Target: DUF2249 domain-containing protein, from Terasakiella: MTIKANNNYPCDGKIPEGWDLPELKDRVEIKDNCVFADLTGLSAPTPMVGTLKILEQLSTEQHFEGLYPHSPIQLFPHLNENGWSWEVLEKTPKGVTLKIFKESKTA

Binder, starting design, a 93-residue minibinder: SEEEEERFLRFFRRMIRINFRYYRKLGVKNGYVLFRDGNNIVAFIDPNSTDAELDAAIKRVAKASGLSVIDVLEKVFDGDPDIFIFVDDDDDQ

A model of the two together, with the target as the first chain:
Amino acid sequence: MTIKANNNYPCDGKIPEGWDLPELKDRVEIKDNCVFADLTGLSAPTPMVGTLKILEQLSTEQHFEGLYPHSPIQLFPHLNENGWSWEVLEKTPKGVTLKIFKESKTA
Amino acid sequence: SEEEEERFLRFFRRMIRINFRYYRKLGVKNGYVLFRDGNNIVAFIDPNSTDAELDAAIKRVAKASGLSVIDVLEKVFDGDPDIFIFVDDDDDQ
Repeated sequence: MTIKANNNYPCDGKIPEGWDLPELKDRVEIKDNCVFADLTGLSAPTPMVGTLKILEQLSTEQHFEGLYPHSPIQLFPHLNENGWSWEVLEKTPKGVTLKIFKESKTA
Repeated sequence: SEEEEERFLRFFRRMIRINFRYYRKLGVKNGYVLFRDGNNIVAFIDPNSTDAELDAAIKRVAKASGLSVIDVLEKVFDGDPDIFIFVDDDDDQ
């Protein structure tokens, strides 16, 4: 299986103008229906904006898993606004892994 | 730069309005945000704040704390309680 990230970033969604986020190019991996991104080492707001861009590109069968440098508490209102559910999968000294997905009843 | 600062401010305005909608969905009708430097309350915003008032709040915090506007906004985007805190001023839920 080949894991690729879009050179122009996986999402071209509704984010503030000028956020081109080339730093995500090599951070996104796709396996089966899981899109994963290691968002550690990035300054705010790139982890949040990058997550939102990726989510706009997800197919209905896919879900996202993000590794964040710390709990992305400011992300949750955005997820709720756009109908996303989320679940904390793991907390370690390296960061927090968050699963983001659409529940079938919200479709 | 001024372009970078404006980009950060635009995202802040969007983020804070989404935050207020979110808290309203959770049952908070009279919520507001306090901005602080240490123990000092420096600014307020609420759901009716205009773009100009939102920007002014950030600039006031930056001035009081000695940080750049971008540094303040990075802390806000991280949800740093040392810079700002959401206050639920409702009677009950």

All structures and binding outcomes here are computed, not measured, and any of them could be wrong.

## Ile18 and Lys25

Problem: The starting design is the first baseline. Does I18T + K25E, two mutations on the binder's helix 1, make it bind the target better?

Solution: No, it is predicted to bind worse, so the baseline stays. In the baseline, Ile18 lies against target Pro77, His78 and Glu81, while Lys25 only grazes target Asn80. With both mutations, the model no longer settles on a reliable placement, so no new contacts can be read. Thr is smaller and more polar than Ile, which probably suits this packed spot less well, but Glu25 may share the blame.

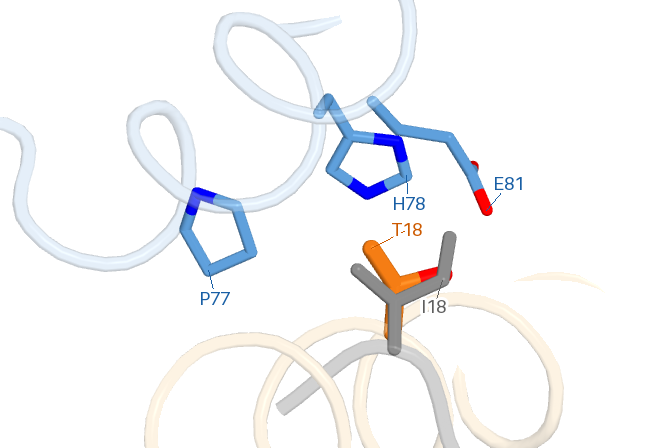
Close-up of I18T with target Pro77, His78 and Glu81; the old side chain is gray, the new one orange and the target's residues blue. These views use one predicted model apiece and draw its polar contacts as dashes; the text follows the consensus of the predictions, so the two can differ.

## Arg7, Arg10 and Arg21

Problem: Tell me whether the R7Y + R10Y + R21N candidate gains or loses affinity for the target. All three positions are on helix 1.

Solution: It loses affinity, by prediction, and the baseline is kept. Arg7 packs against target Gly18 and Trp19, Arg10 lightly touches target Glu17, and Arg21 forms a salt bridge with target Glu81. The candidate's pose is too uncertain to show what replaces these contacts. Asn21 carries no charge, so it cannot keep the salt bridge; that is a likely cost, though the three mutations cannot be separated.

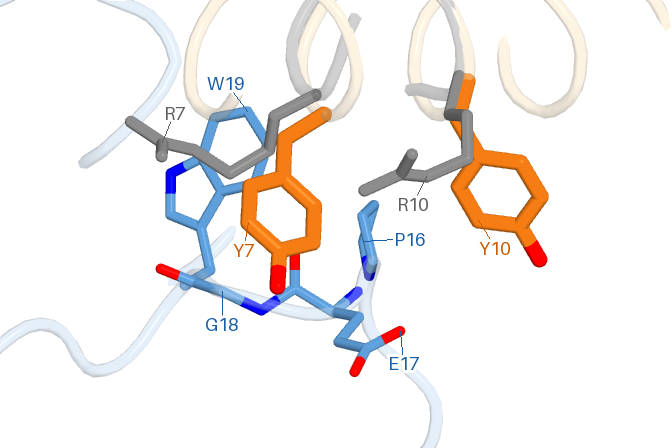
Close-up of R7Y and R10Y, laid onto the earlier design's pose, with target Pro16, Glu17, Gly18 and Trp19.

## Arg10, Val76 and Asp78

Problem: Following R10N + V76L + D78Y, how does the binder compare with the baseline in its binding to the target? Arg10 is on helix 1; the other two are on helix 3.

Solution: It is predicted to bind worse than the baseline, which carries on unchanged. Before the mutations, Asp78 packs against target His70, while Arg10 and Val76 make only marginal contact with target Glu17 and Gln74. Afterwards no dependable interface is modelled. Tyr78 is much bulkier than Asp and has no negative charge, so it may fit poorly beside His70, but nothing here isolates it.

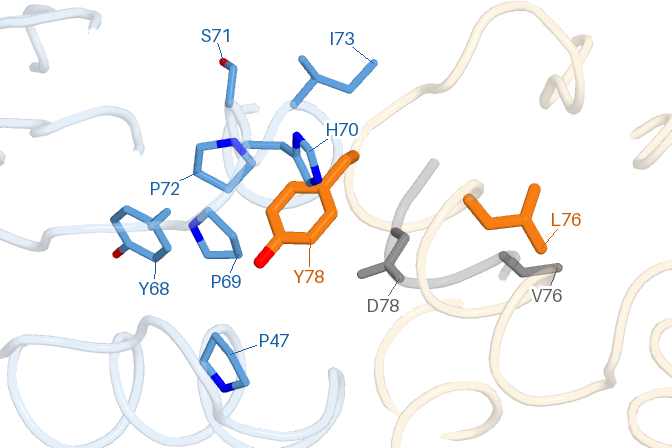
Close-up of D78Y and V76L with target residues including Pro69, His70, Ile73 and Gln74's neighbor Pro72.

## Gly79

Problem: Is the G79A candidate a weaker or stronger partner for the target? Residue 79 is in the loop just after helix 3.

Solution: Stronger, it appears, and by a large predicted margin. G79A is carried forward into the new baseline. Gly79 has only slight contact with target Ile73 and Gln74; Ala79 packs against both. The added methyl group probably fills space that Gly leaves open. Elsewhere, Arg14 gains packing on target Pro16 and Ile18 loses its contact with target Glu81. Because this is a single mutation, the predicted gain belongs to it.

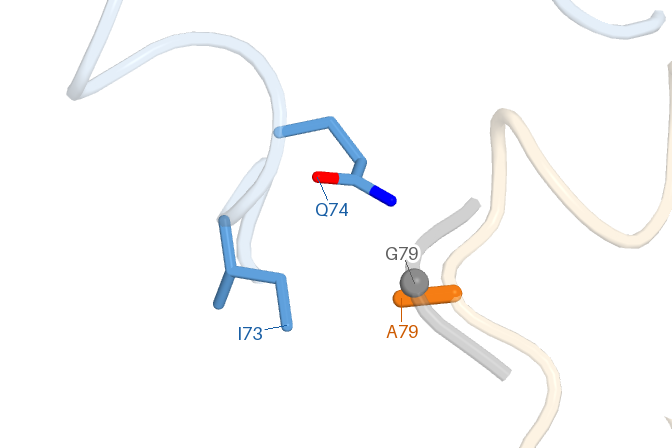
Close-up of G79A with target Ile73 and Gln74.

## Arg7 and Lys25

Problem: Does R7E + K25Y, both on helix 1, make the binder bind the target better?

Solution: No, it is predicted to bind far worse, and the baseline with Ala79 stands. Arg7 packs against target Trp19 there, and Lys25 barely reaches target Asn80. The candidate gives no trustworthy pose, so its own contacts stay unknown. R7E swaps a positive charge for a negative one, a plausible source of trouble, but K25Y changes at the same time.

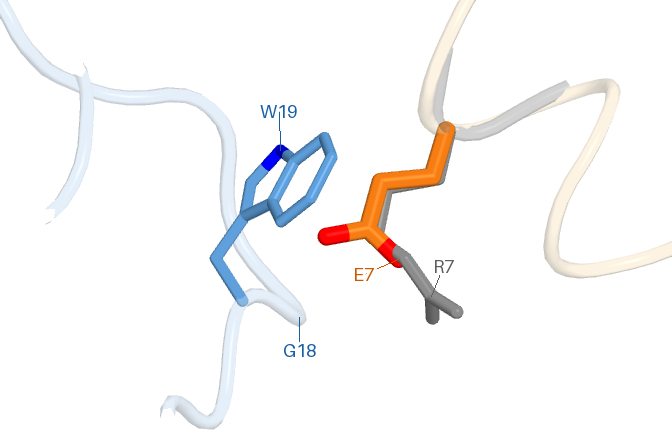
Close-up of R7E, laid onto the earlier design's pose, with target Gly18 and Trp19.

## Phe11, Arg14 and Asp89

Problem: Tell me whether the F11L + R14H + D89A candidate gains or loses affinity for the target. The first two positions are on helix 1, the third in a loop.

Solution: It gains affinity, by prediction, and all three mutations enter the baseline. Phe11 packs on target Pro16, Pro45, Met48 and Val49. Leu11 keeps the last three, drops Pro16, and adds Ile15 and Trp19. His14 keeps Arg14's hydrogen bond to the backbone of target Lys14 and its packing on Pro16, and also packs on Cys11, Gly13 and Lys14. His is usually less positively charged than Arg, which may ease its place beside Lys14. Residue 89 has no lasting target contact before or after. The gain belongs to the set, not to any one member.

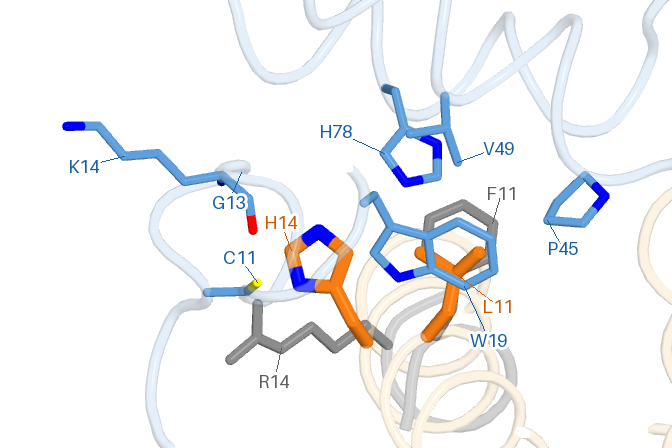
Close-up of F11L and R14H with target Cys11, Gly13, Lys14, Trp19, Pro45, Val49 and His78.

## Asn19

Problem: Following N19E on helix 1, how does the binder compare with the baseline in its binding to the target?

Solution: It is predicted to bind far worse than the baseline, which is retained. Asn19 hydrogen-bonds to target Gln74. With Glu19 the modelled complex becomes unreliable, so whether that bond survives cannot be said. Glu is longer and negatively charged, and this site probably favors the smaller, neutral side chain. The mutation stands alone, so the predicted loss is its own.

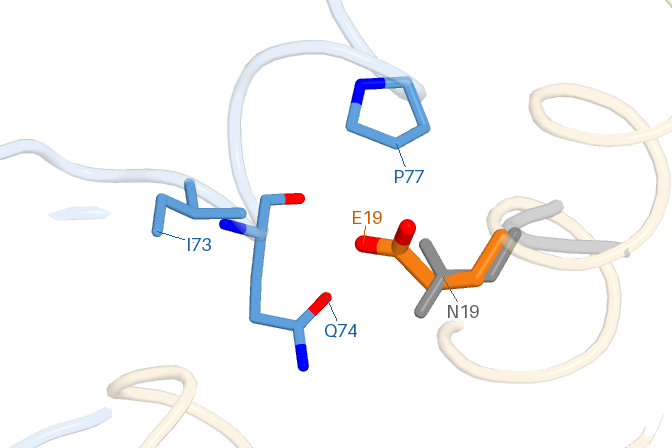
Close-up of N19E, laid onto the earlier design's pose, with target Ile73, Gln74 and Pro77.

## Tyr22, Phe77 and Phe84

Problem: Is the Y22H + F77H + F84H candidate a weaker or stronger partner for the target? The positions lie on helix 1, helix 3 and strand 3.

Solution: Weaker, it appears, and by a wide predicted margin; the baseline does not change. Tyr22 packs on target Pro77 and Asn80, Phe77 packs on target Pro45, and Phe84 has a faint contact with target Gln74. None of the replacements can be placed with confidence. His is smaller than Tyr or Phe and more polar than Phe, so lost greasy packing is a reasonable guess, shared among three positions.

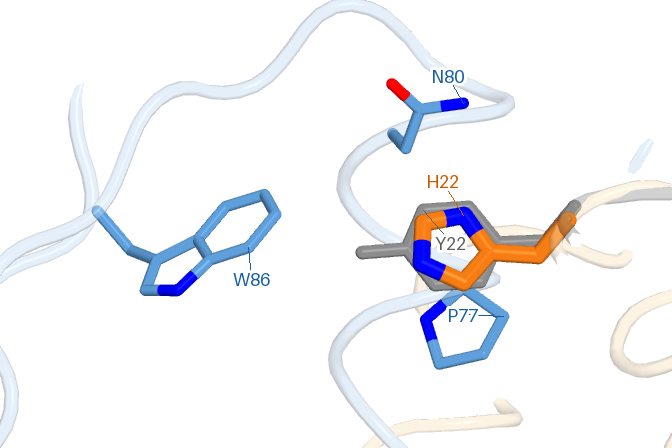
Close-up of Y22H, laid onto the earlier design's pose, with target Pro77, Asn80 and Trp86.

## Arg7, Phe77 and Ala79

Problem: Does R7N + F77H + A79G make the binder bind the target better? These mutations touch helix 1, helix 3 and the loop after it.

Solution: No, it is predicted to bind far worse, and the baseline holds. Arg7 packs on target Gly18 and Trp19, Phe77 on target Pro45, and Ala79 on target Ile73 and Gln74. The model offers no firm replacement for any of these. A79G removes the methyl group that came with a large predicted gain when added alone, so it probably contributes, but its share cannot be split from the other two.

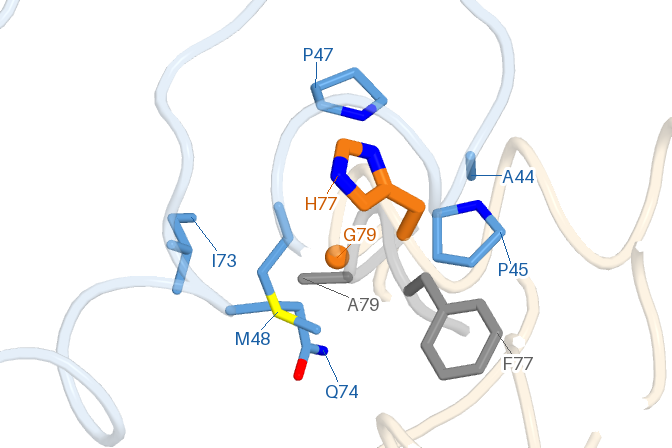
Close-up of F77H and A79G with target Ala44, Pro45, Pro47, Met48, Ile73 and Gln74.

## Leu11, Arg21 and Glu74

Problem: Tell me whether the L11F + R21K + E74F candidate gains or loses affinity for the target. Two positions are on helix 1 and the last is on helix 3.

Solution: It loses affinity, by a large predicted amount, so the baseline remains. Leu11 packs on target Ile15, Trp19, Pro45, Met48 and Val49. Arg21 bonds to the backbone of target Cys11 and forms a salt bridge with target Glu81. Glu74 packs on target Ala44. The candidate has no reliable pose to compare. Lys21 keeps the positive charge, so loss of charge does not explain the result, and the contacts do not say which mutation matters most.

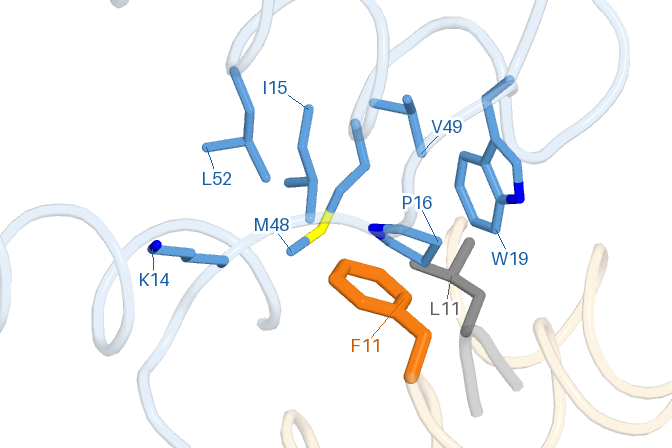
Close-up of L11F with target Lys14, Ile15, Pro16, Trp19, Met48, Val49 and Leu52.

## Arg7 and Asp78

Problem: Following R7E + D78Q, on helices 1 and 3, how does the binder compare with the baseline in its binding to the target?

Solution: It is predicted to bind far worse than the baseline, which stays in place. Arg7 packs on target Gly18 and Trp19, and Asp78 packs on target His70. Neither new side chain gets a dependable position. The pair reverses one charge and removes another, which may disturb both sites, but the two effects cannot be divided.

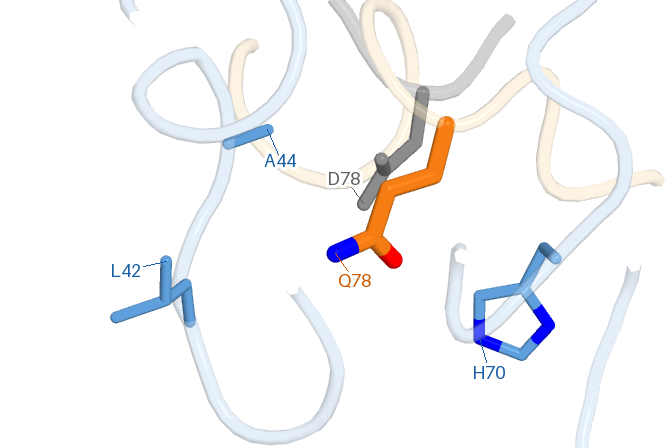
Close-up of D78Q with target Leu42, Ala44 and His70.

## Leu11, Tyr22 and Ser49

Problem: Is the L11F + Y22M + S49T candidate a weaker or stronger partner for the target? Residues 11 and 22 are on helix 1; residue 49 is in a loop.

Solution: Weaker, it appears, again by a large predicted margin, and the baseline is kept. This time the new contacts can be read. Phe11 trades target Ile15 for Pro16 and keeps Trp19, Pro45, Met48 and Val49. Met22 still packs on target Pro77 and Asn80, as Tyr22 does. Residue 49 has no steady contact either way, and Phe77 even gains target Ala44. These contacts do not explain so large a drop.

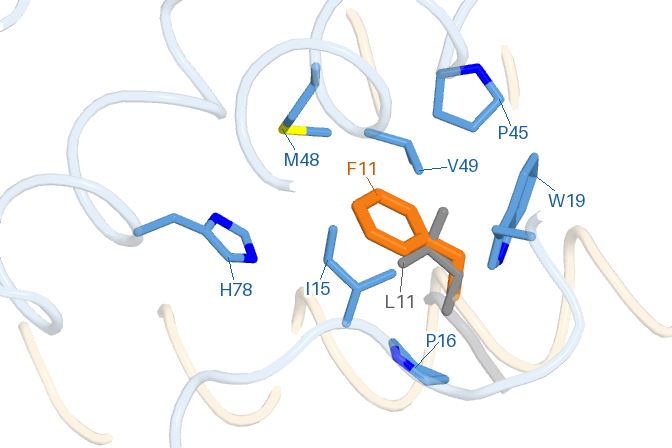
Close-up of L11F with target Ile15, Pro16, Trp19, Pro45, Met48, Val49 and His78.

## Ile18 alone

Problem: Does I18V, on helix 1, make the binder bind the target better?

Solution: No, binding is predicted to stay about the same, so the baseline keeps Ile18. Ile18 packs on target Cys11, Pro77, His78 and Glu81; Val18 keeps all but Cys11. His14 also lets go of Cys11. Val is slightly smaller but still greasy, which probably explains why so little changes.

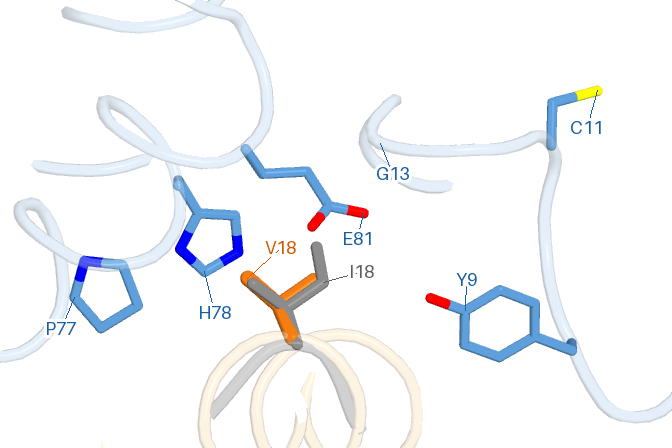
Close-up of I18V with target Tyr9, Cys11, Gly13, Pro77, His78 and Glu81.

## Leu11 and Arg17

Problem: Tell me whether the L11N + R17A candidate, changed twice on helix 1, gains or loses affinity for the target.

Solution: It loses affinity, and the predicted loss is large; the baseline is unchanged. Leu11 packs on target Ile15, Trp19, Pro45, Met48 and Val49, whereas Arg17 has no lasting contact with the target. The candidate's interface cannot be modelled with confidence. Polar Asn is probably a poor match for Leu11's largely greasy surroundings, though R17A is not ruled out.

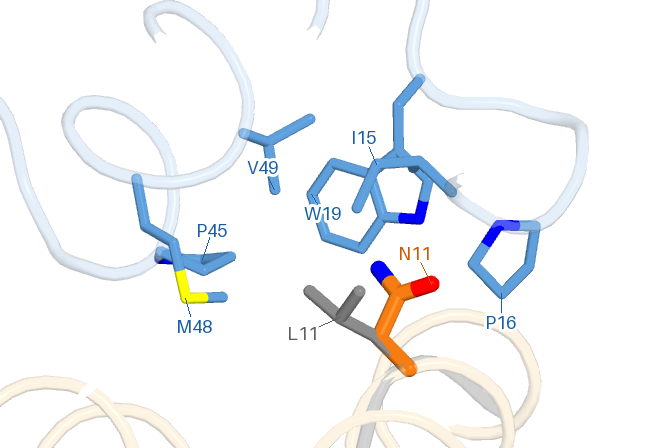
Close-up of L11N, laid onto the earlier design's pose, with target Ile15, Pro16, Trp19, Pro45, Met48 and Val49.

## Asn19 again

Problem: Following N19H on helix 1, how does the binder compare with the baseline in its binding to the target?

Solution: It is predicted to bind worse than the baseline, so Asn19 stays. His19 keeps the hydrogen bond to target Gln74 and adds packing on Gln74 and Pro77, while His14 loses target Cys11. More contact at the site does not bring better predicted binding. The larger ring may be a less comfortable fit than Asn, but the contacts alone do not settle it.

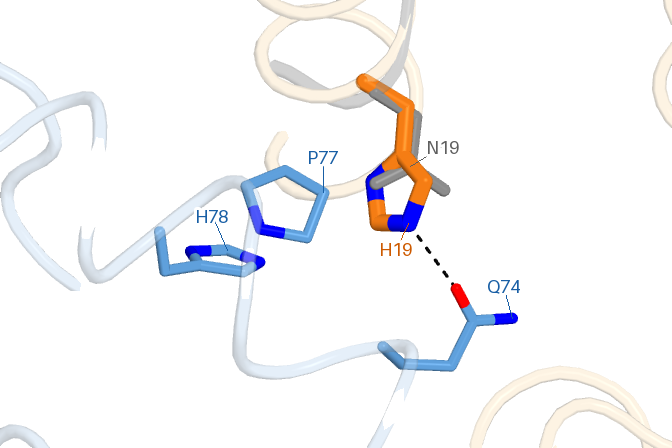
Close-up of N19H with target Gln74, Pro77 and His78.

## Leu11 alone

Problem: Is the L11F candidate, with this one mutation on helix 1, a weaker or stronger partner for the target?

Solution: Weaker, it appears from the prediction, and the baseline keeps Leu11. Phe11 holds every contact Leu11 makes and adds target Pro16. Arg10 gains a hydrogen bond to the backbone of target Glu17, and Phe77 gains Ala44 and Met48; only His14's contact with Cys11 goes. The longer contact list does not explain the loss. Perhaps the bulkier ring fits less easily than Leu.

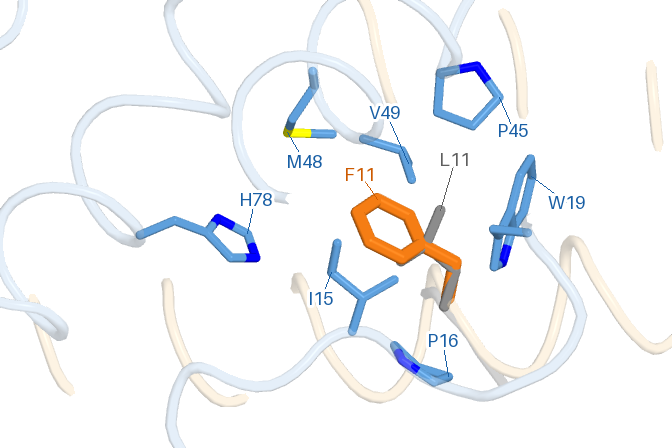
Close-up of L11F as a single mutation, with target Ile15, Pro16, Trp19, Pro45, Met48, Val49 and His78.

## Thr50 and Glu74

Problem: Does T50S + E74Q, in a loop and on helix 3, make the binder bind the target better?

Solution: Yes, predicted binding goes up, and both mutations join the baseline. Glu74 packs on target Ala44; Gln74 keeps that packing and adds a hydrogen bond to Ala44's backbone. Residue 50 has no steady target contact before or after, and His14 loses Cys11. The new bond is a likely reason for the gain, although T50S is not tested separately.

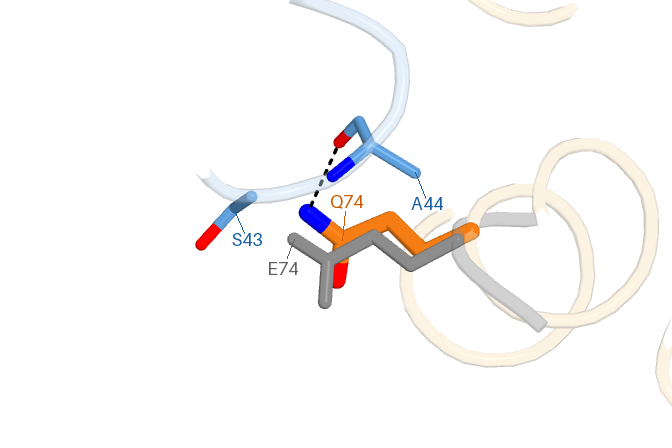
Close-up of E74Q with target Ser43 and Ala44.

## Arg7 alone

Problem: Tell me whether the R7Q candidate, mutated on helix 1, gains or loses affinity for the target.

Solution: Neither; predicted affinity is about unchanged, and the baseline keeps Arg7. Both side chains hydrogen-bond to the backbone of target Gly18 and pack on target Trp19, though Gln7 gives up the packing on Gly18. Arg21 also gains packing on target Glu81. Keeping the bond and the Trp19 contact probably matters more here than keeping the positive charge.

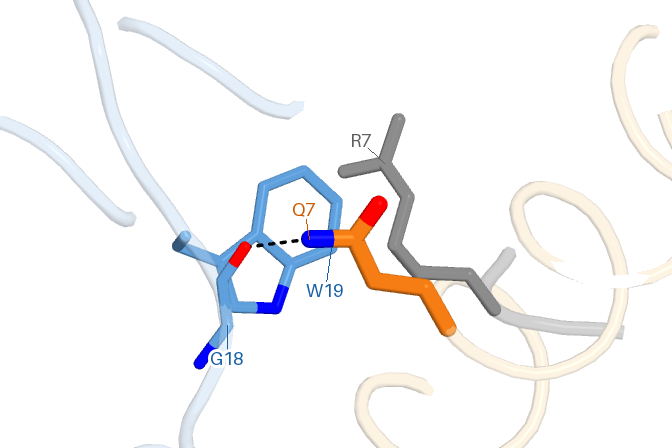
Close-up of R7Q with target Gly18 and Trp19.

## The final design

The last baseline is the overall best, predicted to bind far better than the start. It carries F11L + R14H + T50S + E74Q + G79A + D89A.

Final design: SEEEEERFLRLFRHMIRINFRYYRKLGVKNGYVLFRDGNNIVAFIDPNSSDAELDAAIKRVAKASGLSVIDVLQKVFDADPDIFIFVDADDDQ

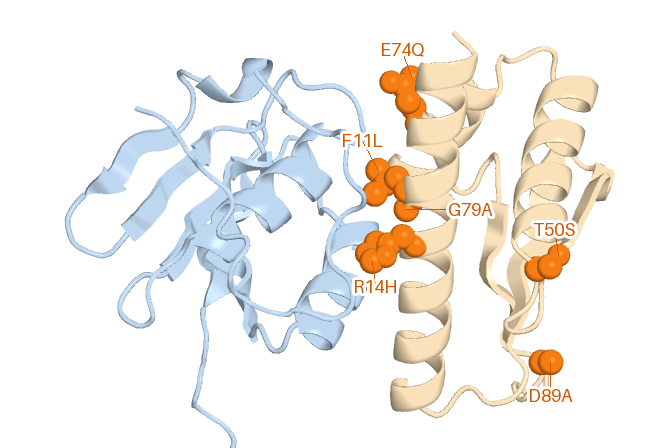
The whole final complex, with the target pale blue, the binder pale orange, and side chains that differ from the start shown as orange spheres.

## What this target wants from a binder

The predictions favor a helix 1 with a greasy face and a few well-placed polar groups. Position 11 suits Leu, set among target Trp19, Pro45, Met48 and Val49; Phe is predicted to be worse even alone, and Asn fails in a pair. Position 18 wants a greasy side chain, with Ile and Val about equal. Position 19 favors Asn, bonded to target Gln74; avoid Glu especially, and His too.

At position 7, Arg and Gln serve about equally, while Glu appears only in candidates that do far worse. Arg21 pairs with target Glu81, and candidates that change it lose, always alongside other mutations. His14 arrives in a winning set, so its own value is unproven.

On helix 3, Gln74 is favored for its bond to target Ala44, with T50S as a caveat. Phe77 and Asp78 are best left alone, since every set that alters them falls, though neither is tested singly. Just beyond, Ala79 has the clearest support: a small methyl group against target Ile73 and Gln74. Phe8 and Met15 also touch the target but are never varied, so their importance remains open.

The broadest caution is that more contacts do not guarantee better predicted binding. Fit and chemistry have to be judged together.